The binder covers a patch of a DUF296 domain-containing protein where β-strands present methionine and tyrosine side chains, bordered by a polar helix and by loops carrying histidine, tyrosine and glutamate. It is a 79-residue minibinder that meets this surface with three helices.

Target sequence: MAEKITMRKVMTDDHMVTLEISVSNVVSVFCNEVYVGQSELANTVARLEQFKTQIYGGICDLRFGEFGPEYAAGGFHARLQFIERGKICITIHMQTNFFDFGKKHVANEAHMHLMTEPALLDDFIRALDAISNGHCDEATLEVRTPWQ

Starting binder: MNPEIEFLLIRFEVFLNQYSELKDSKDLDFARGVYEDLVRLLRENETDDAGYKRMRRIFEHLAERFEELKAEDARRRRQ

The two are predicted to dock like this:
Amino acid sequence: MAEKITMRKVMTDDHMVTLEISVSNVVSVFCNEVYVGQSELANTVARLEQFKTQIYGGICDLRFGEFGPEYAAGGFHARLQFIERGKICITIHMQTNFFDFGKKHVANEAHMHLMTEPALLDDFIRALDAISNGHCDEATLEVRTPWQ
Amino acid sequence: MNPEIEFLLIRFEVFLNQYSELKDSKDLDFARGVYEDLVRLLRENETDDAGYKRMRRIFEHLAERFEELKAEDARRRRQ
């Protein structure tokens, strides 16, 4: 099974984009949708470009959507951190929109830990920028499970 | 269940999140427009349905957050 993070634009208007985010490792795939402002997405690209230069312990948090205790429409959080030359650790938290389960409102969630490399991140940033500019619909980051 | 209300709740949250990230007062202006539409639609579609009650609670949560962000924005503009 391919190990990757994929972000795909499934809908857009003047103010926001709907991103379908899929994270897969050797054992599982988790998918959700998040709603991201157009300006927010563009700013994220700029922050990732800055992160690339912080090779001595730099940290970048990608946050799309919202995490709730009960009422949220979907959330994605990835913490990227340089841990040494040529290695970037990624800590992922994903939460679906909340739905009714009996009398409760619940969401499905995933926590994943992955690694990537600066060159692969470069490709992802370019693709994400193209999504932001309306030139493509998909960005993919190749990743690896750390203990393989 | 009113899909227009659901869509506007999502849009309301997006503008609040974007303000939180970028601190651009325009996002609160857009949020105000969505807030006003939500107040009207929730009043017009009031029912005992569990889905309506859930959407009402979501709206109340976001409206509270909206008030907090408006206060923050007012403070920032005074600097």
């Amino acid at each position: 099974m391919a190990e990757k993070i994929t972000m795909r634009k499934v809908m857009t208007d003047d103010h926001m984009v709907t991103l379908e985010i899929s994270v897969s490792n050797v054992v599982s795939v988790f998918c959700n949708e998040v709603y991201v402002g157009q300006s927010e997405l563009a700013n994220t690209v700029a922050r990732l470009e800055q992160f690339k230069t912080q090779i001595y312990g730099g940290i970048c948090d990608l946050r799309f959507g919202e995490f709730g205790p009960e009422y949220a429409a979907g959330g994605f959080h990835a913490r990227l951190q340089f841990i040494e030359r040529g290695k970037i650790c990624i800590t992922i938290h994903m939460q679906t929109n909340f739905f009714d389960f009996g009398k409760k409102h619940v969401a499905n969630e995933a926590h994943m830990h992955l690694m990537t490399e600066p060159a692969l991140l470069d490709d992802f940033i370019r693709a994400l920028d193209a999504i932001s500019n309306g030139h493509c619909d998909e960005a993919t980051l190749e990743v690896r499970t750390p203990w393989q | 269940m009113n899909p227009e209300i659901e869509f506007l709740l999502i849009r309301f949250e997006v503008f609040l999140n974007q303000y939180s990230e970028l601190k651009d007062s325009k996002d609160l202006d857009f949020a105000r427009g969505v807030y006003e539409d939500l107040v009207r639609l929730l009043r017009e579609n009031e029912t005992d349905d569990a889905g309506y009650k859930r959407m009402r609670r979501i709206f109340e949560h976001l409206a509270e957050r909206f008030e907090e962000l408006k206060a923050e924005d007012a403070r920032r503009r005074r600097q």

All structures and binding effects here are computed from modelled interfaces, not measured. Each variant is compared with the template, the best design so far, and mutations always refer to the binder.

## Variant 1: positions 21 and 54

Binder Glu21 (helix 1) hydrogen-bonds to target Asn43 and pairs with Arg47, while binder Arg54 (helix 3) pairs with target Asp100 and touches Tyr71 and His105. What do Glu21→Ala and Arg54→Tyr do?

Result: Computed binding goes down sharply, and no reliable pose emerges. Removing two salt bridges is the likely cause, though their shares cannot be separated.

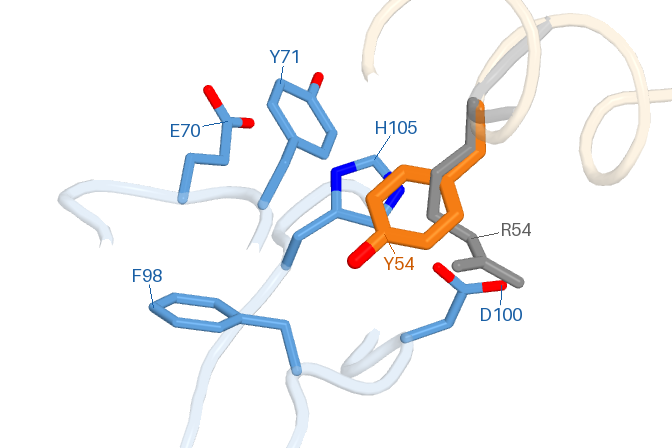
Arg54→Tyr overlaid on the template pose near target Tyr71, Asp100 and His105, with the old side chain gray, the new one orange and target residues blue. Here and below, any dashes link polar atoms that lie close in one sampled model; the discussion ignores those that don't recur across predictions.

## Variant 2: positions 54 and 65

What happens with Arg54→Glu and Arg65→Glu, which reverse the charge on the partner of target Asp100 and on a helix 3 residue grazing target Glu66?

Result: The calculation strongly disfavors the pair and cannot place the binder with confidence. Both glutamates would face acidic side chains, so repulsion is plausible.

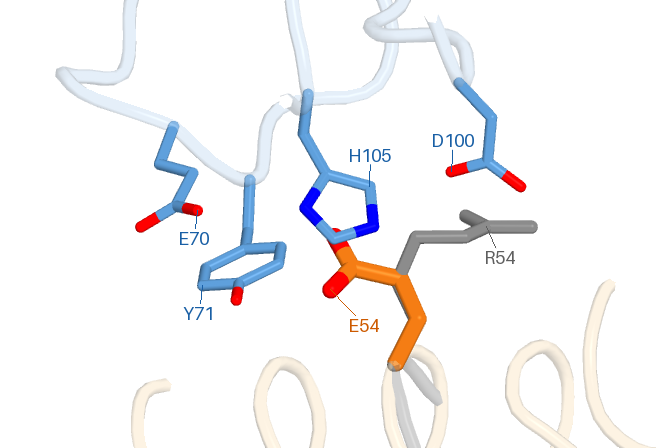
Arg54→Glu overlaid on the template pose, beside target Tyr71, Asp100 and His105.

## Variant 3: positions 11 and 57

Binder Arg11 (helix 1) pairs with target Asp13 and rests on His15; binder Arg57 (helix 3) hydrogen-bonds to target Tyr71. How do Arg11→Asp and Arg57→Met fare?

Result: The variant badly underperforms in silico, and its pose is uncertain. Aspartate probably repels target Asp13, and methionine cannot replace arginine's hydrogen bond.

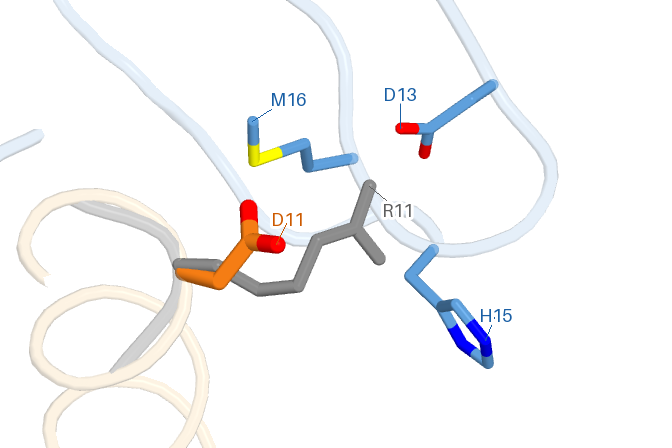
Arg11→Asp overlaid on the template pose, beside target Asp13, His15 and Met16.

## Variant 4: positions 15 and 22

In binder helix 1, Phe15 lies against target His15, and Leu22 against target Ser39 and Asn43. What follows from Phe15→Tyr and Leu22→Pro?

Result: They are expected to hurt greatly. Tyrosine adds a hydrogen bond to target His15, but proline only brushes Asn43, and binder Glu21 loses its salt bridge. Proline lacks a backbone NH and may distort the helix here.

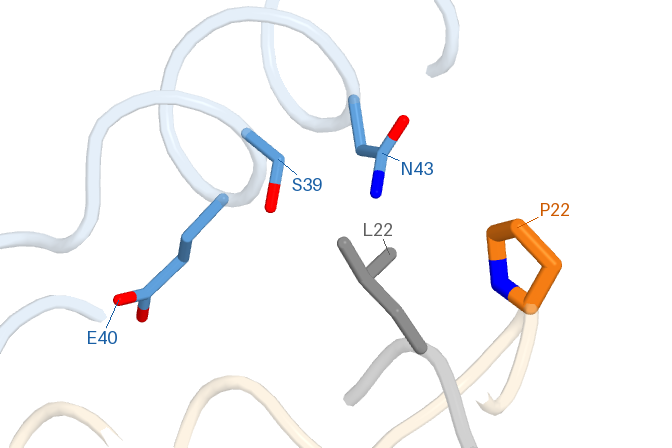
Leu22→Pro with target Ser39, Glu40 and Asn43.

## Variant 5: positions 55 and 58

In binder helix 3, Met55 makes no lasting target contact, while Ile58 leans on target Tyr71. What comes of Met55→Gln and Ile58→Gln?

Result: Computed binding goes up, and both mutations enter the template. Gln55 stays off the target, and Gln58 still touches target Tyr71, now joined by binder His61. Binder Glu13 gains a hydrogen bond to the backbone of target Ala73, although binder Arg54 loses its salt bridge. The binder may settle a little differently, but neither mutation can be credited alone.

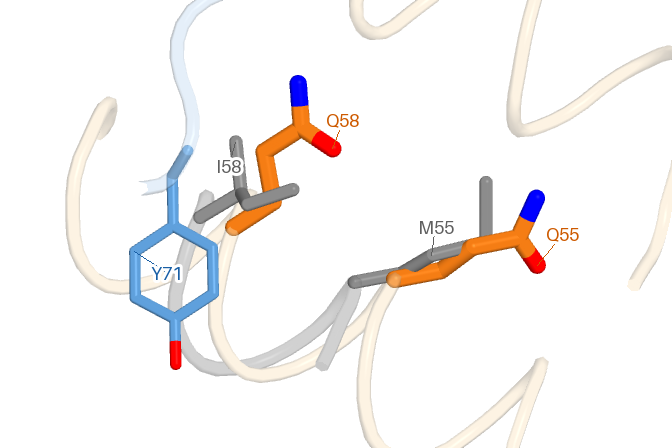
Ile58→Gln and Met55→Gln with target Tyr71.

## Variant 6: positions 7 and 57

Binder Phe7 (helix 1) covers target Met16, and binder Arg57 meets target Tyr71. Do Phe7→Tyr and Arg57→Tyr suit these sites?

Result: The pair is heavily disfavored by the calculation. Tyr7 adds a hydrogen bond to target Asp13, but Tyr57 touches target Tyr71 without one. The newly acquired contacts of binder Glu13 and His61 also vanish, and these losses may outweigh the gain.

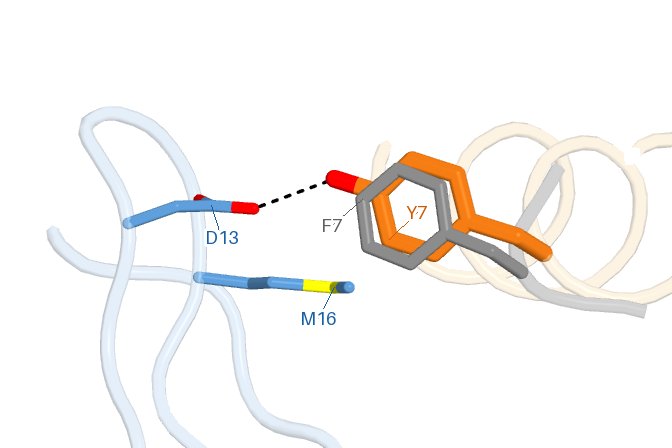
Phe7→Tyr with target Asp13 and Met16.

## Variant 7: positions 11 and 21

What if Arg11→Ile and Glu21→Arg replace the salt-bridge partners of target Asp13 and Arg47?

Result: Computed binding drops steeply, with no dependable pose. Isoleucine cannot pair with an acid, and the new arginine would face another arginine, so lost charge complementarity is a likely explanation.

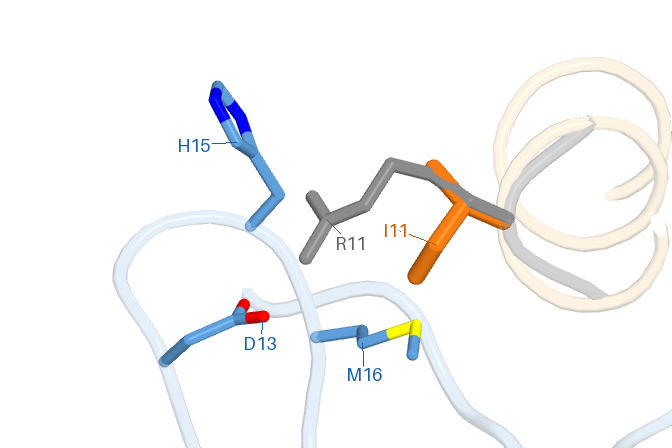
Arg11→Ile overlaid on the template pose, beside target Asp13, His15 and Met16.

## Variant 8: positions 10 and 18

In binder helix 1, Ile10 sits on target Met16 and Tyr35, while Gln18 hydrogen-bonds to the backbone of target Gln38, Ser39 and Glu40. What is the effect of Ile10→Pro and Gln18→Lys?

Result: The variant falls far below the template in silico and finds no trustworthy placement. Proline probably disrupts the helix, and lysine cannot both donate and accept hydrogen bonds as glutamine's amide does.

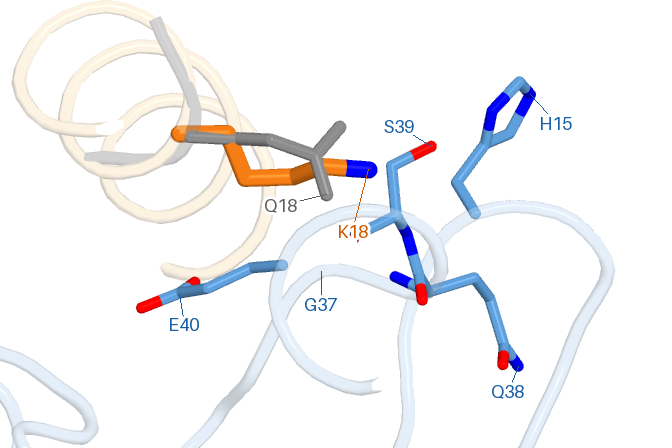
Gln18→Lys overlaid on the template pose, beside target Gly37, Gln38, Ser39 and Glu40.

## Variant 9: positions 7 and 58

How does the binder respond to Phe7→Tyr, at its contact with target Met16, together with Gln58→Glu, at its contact with target Tyr71?

Result: The combination is expected to hurt severely, and the pose is unresolved. Both variants carrying Tyr7 fare poorly, but neither isolates it. The added negative charge may also be unwelcome on this rather acidic surface.

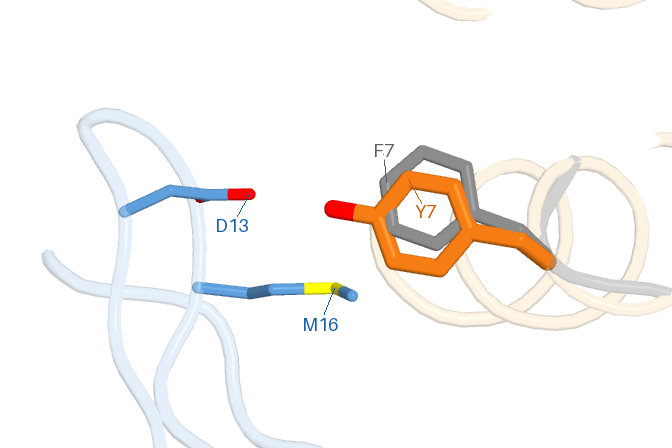
Phe7→Tyr overlaid on the template pose, beside target Asp13 and Met16.

## Variant 10: positions 15 and 65

Binder Phe15 presses on target His15, whereas binder Arg65 hardly reaches target Glu66. Where do Phe15→Ser and Arg65→Phe lead?

Result: Computed binding goes down a long way. Serine scarcely meets target His15, and phenylalanine finds no stable partner. Binder Arg11 picks up target Asp14 and Met16, but binder Glu13 loses its backbone hydrogen bond. Serine is probably too small to stand in for the ring.

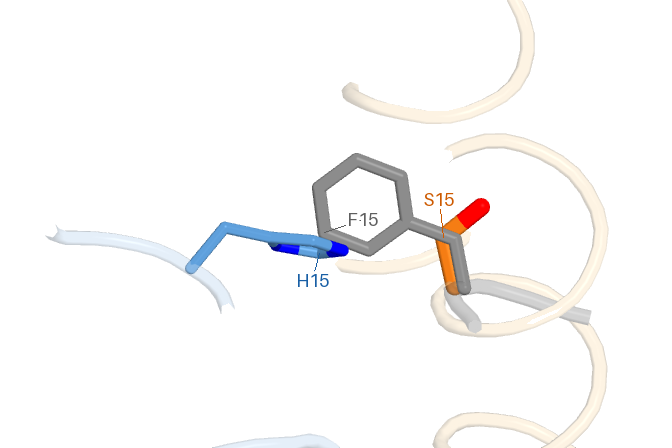
Phe15→Ser with target His15.

## Variant 11: positions 10 and 14

Binder Ile10 and Val14, one turn apart, both contact target Met16 and Tyr35. What happens with Ile10→Tyr and Val14→Pro?

Result: The calculation strongly disfavors them and yields no convincing pose. Tyrosine may crowd this hydrophobic patch, while proline may bend the helix that covers it.

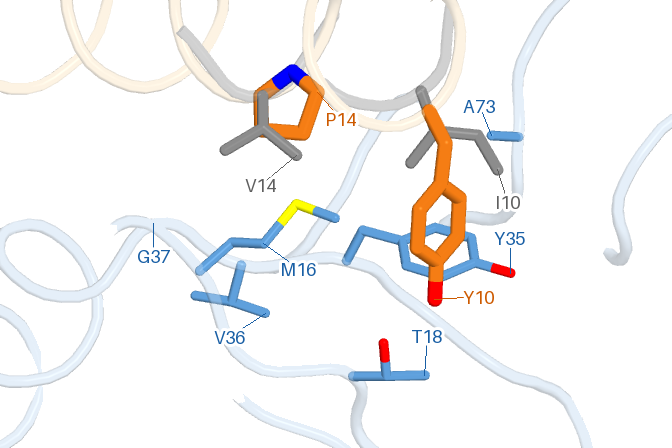
Ile10→Tyr and Val14→Pro overlaid on the template pose, beside target Met16, Tyr35 and Ala73.

## Variant 12: positions 21 and 65

What do Glu21→Trp and Arg65→Trp offer in place of a salt bridge to target Arg47 and a glancing contact with target Glu66?

Result: The variant underperforms in silico. Trp21 lies against target Arg63 and Trp65 against target Glu66, but the extra packing apparently does not repay the lost charge pair.

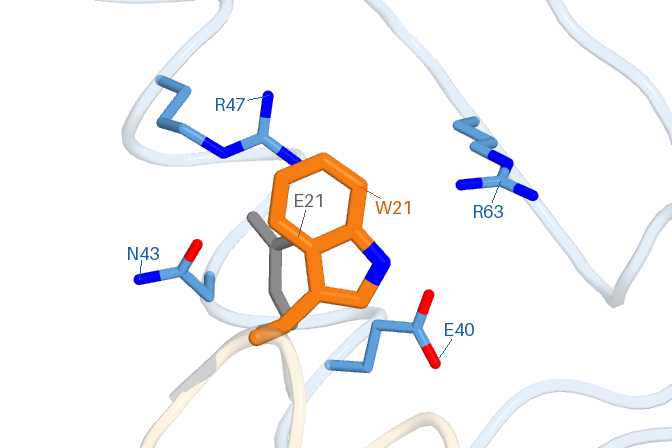
Glu21→Trp with target Asn43, Arg47 and Arg63.

## Variant 13: positions 18 and 30

Binder Gln18 holds the target backbone from Gln38 to Glu40, and binder Phe30 (helix 2) touches target His15. How do Gln18→Tyr and Phe30→Thr compare?

Result: Predicted binding is much weaker, and the binder's position is unclear. Tyrosine probably cannot reproduce the amide's hydrogen bonds, and threonine may be too short to reach the histidine.

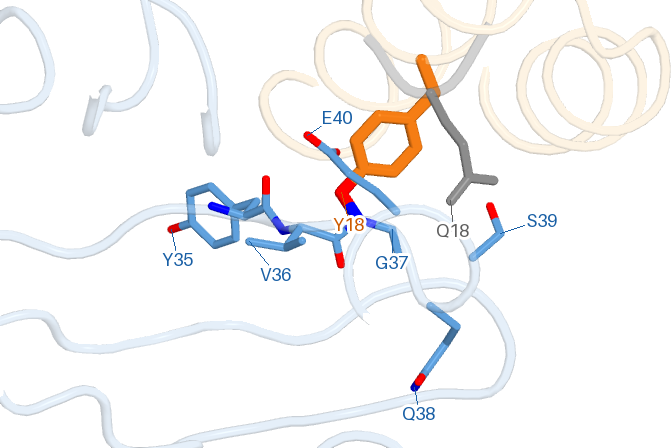
Gln18→Tyr with target Gly37, Gln38, Ser39 and Glu40.

## Variant 14: positions 21 and 22

Binder Glu21 pairs with target Arg47, and its neighbor Leu22 covers target Ser39 and Asn43. What results from Glu21→Asp and Leu22→Arg?

Result: They are expected to hurt a great deal, and no firm pose appears. Aspartate keeps the charge but may lack the reach, while the new arginine could be repelled by target Arg47.

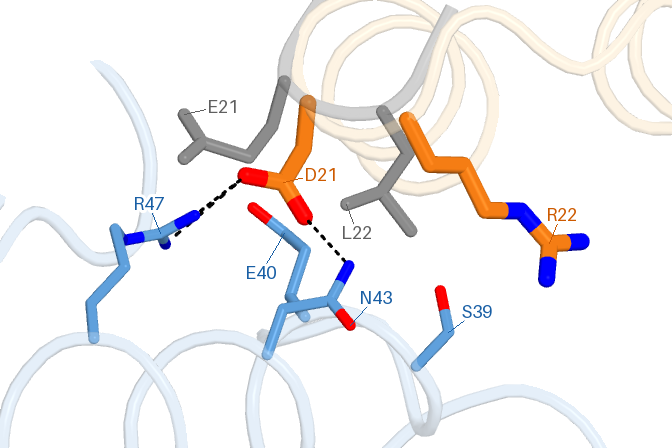
Glu21→Asp and Leu22→Arg with target Ser39, Asn43 and Arg47.

## Variant 15: positions 17 and 21

Binder Asn17 (helix 1) skims target Gly65 and Glu66. What if Asn17→Arg accompanies Glu21→Ala, which replaces the partner of target Arg47?

Result: Computed binding falls sharply. Arg17 pairs with target Glu40 and hydrogen-bonds to the backbone of target Tyr35, but Ala21 makes no consistent contact, and binder Arg57 and His61 stop packing against target Tyr71. The new polar links seem insufficient to offset those losses.

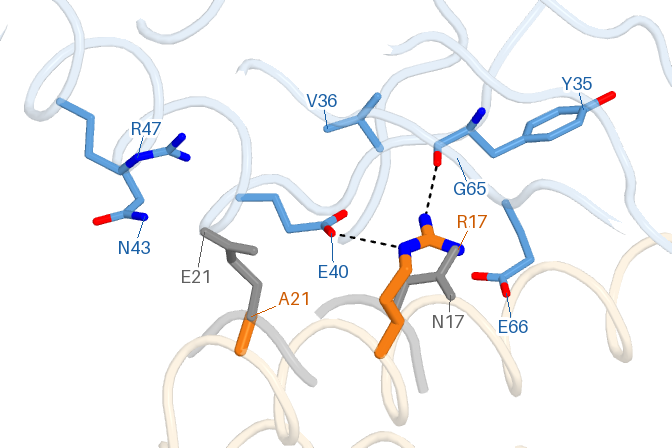
Asn17→Arg and Glu21→Ala with target Tyr35, Glu40, Arg47 and Gly65.

## Variant 16: positions 13 and 30

Binder Glu13 (helix 1) lies against target Glu66 and hydrogen-bonds to the backbone of target Ala73; binder Phe30 meets target His15. What do Glu13→Val and Phe30→Leu do?

Result: The variant outperforms the template in silico and replaces it. Val13 and Leu30 keep the contacts with target Glu66 and His15, binder Ile10 now reaches target Ala73, and binder Arg54 again pairs with target Asp100. Removing an acid beside another acid may be worth more than the lost hydrogen bond, although leucine could also contribute.

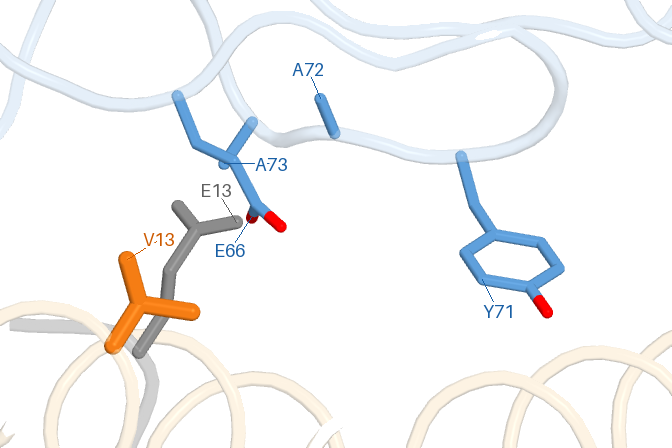
Glu13→Val with target Glu66, Tyr71 and Ala73.

## Variant 17: positions 11 and 15

Binder Arg11 pairs with target Asp13 and, like binder Phe15, contacts target His15. How do Arg11→Tyr and Phe15→Met fare?

Result: Computed binding goes down, so the template stands. Tyr11 spreads over target Asp13, His15 and Met16 without a salt bridge, Met15 only grazes the histidine, and binder Arg54 loses its pairing with target Asp100. Broader packing seems a poor substitute for the charge pairs and the ring contact.

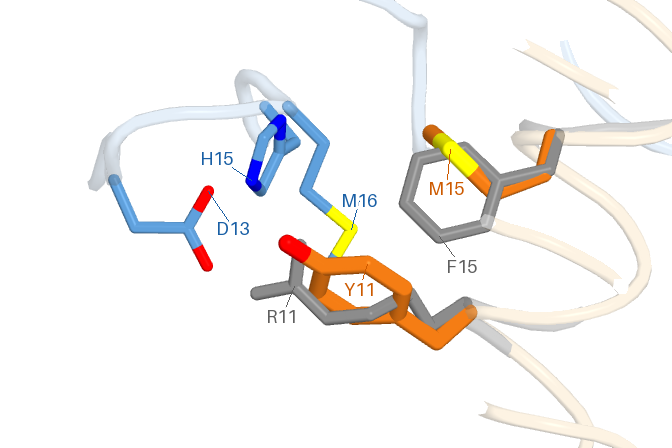
Arg11→Tyr and Phe15→Met with target Asp13, His15 and Met16.

## Which design comes out on top?

Variant 16 is the best overall. It carries Glu13→Val, Phe30→Leu, Met55→Gln and Ile58→Gln, far outperforms the starting design in silico, and has a confidently predicted interface.

Final binder: MNPEIEFLLIRFVVFLNQYSELKDSKDLDLARGVYEDLVRLLRENETDDAGYKRQRRQFEHLAERFEELKAEDARRRRQ

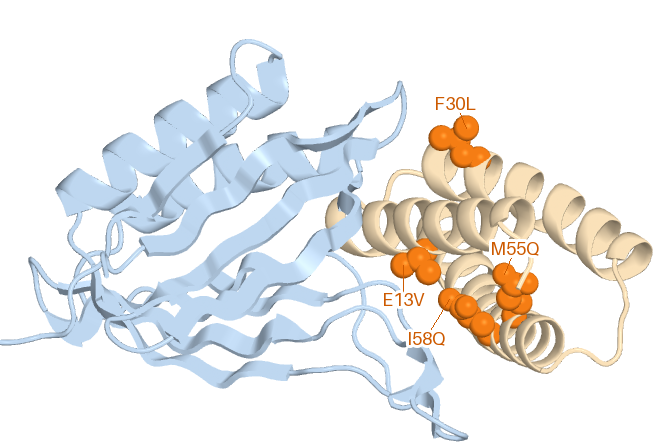
The final complex, with the target pale blue, the binder pale orange and the side chains that differ from the start as orange spheres.

## What does this target want from a binder?

The predictions favor an intact helix 1 carrying most of the interface. Hydrophobic Phe7, Ile10 and Val14 cover target Met16, with the latter two also on target Tyr35. Binder Phe15 and Leu30 meet target His15, and binder Leu22 rests on the target's helix, whose first backbone groups are held by the amide of binder Gln18.

Around this core, the models favor three charge pairs: binder Arg11, Glu21 and Arg54 with target Asp13, Arg47 and Asp100, respectively. The favored design also sets uncharged Val13 beside target Glu66 and gathers binder Arg57, Gln58 and His61 around target Tyr71.

The calculations argue against prolines in helix 1, like charges facing each other, shrinking the side chains on target His15 to small polar ones, and trading salt bridges for aromatic bulk. Because the mutations come in pairs, each preference at a single position remains an inference.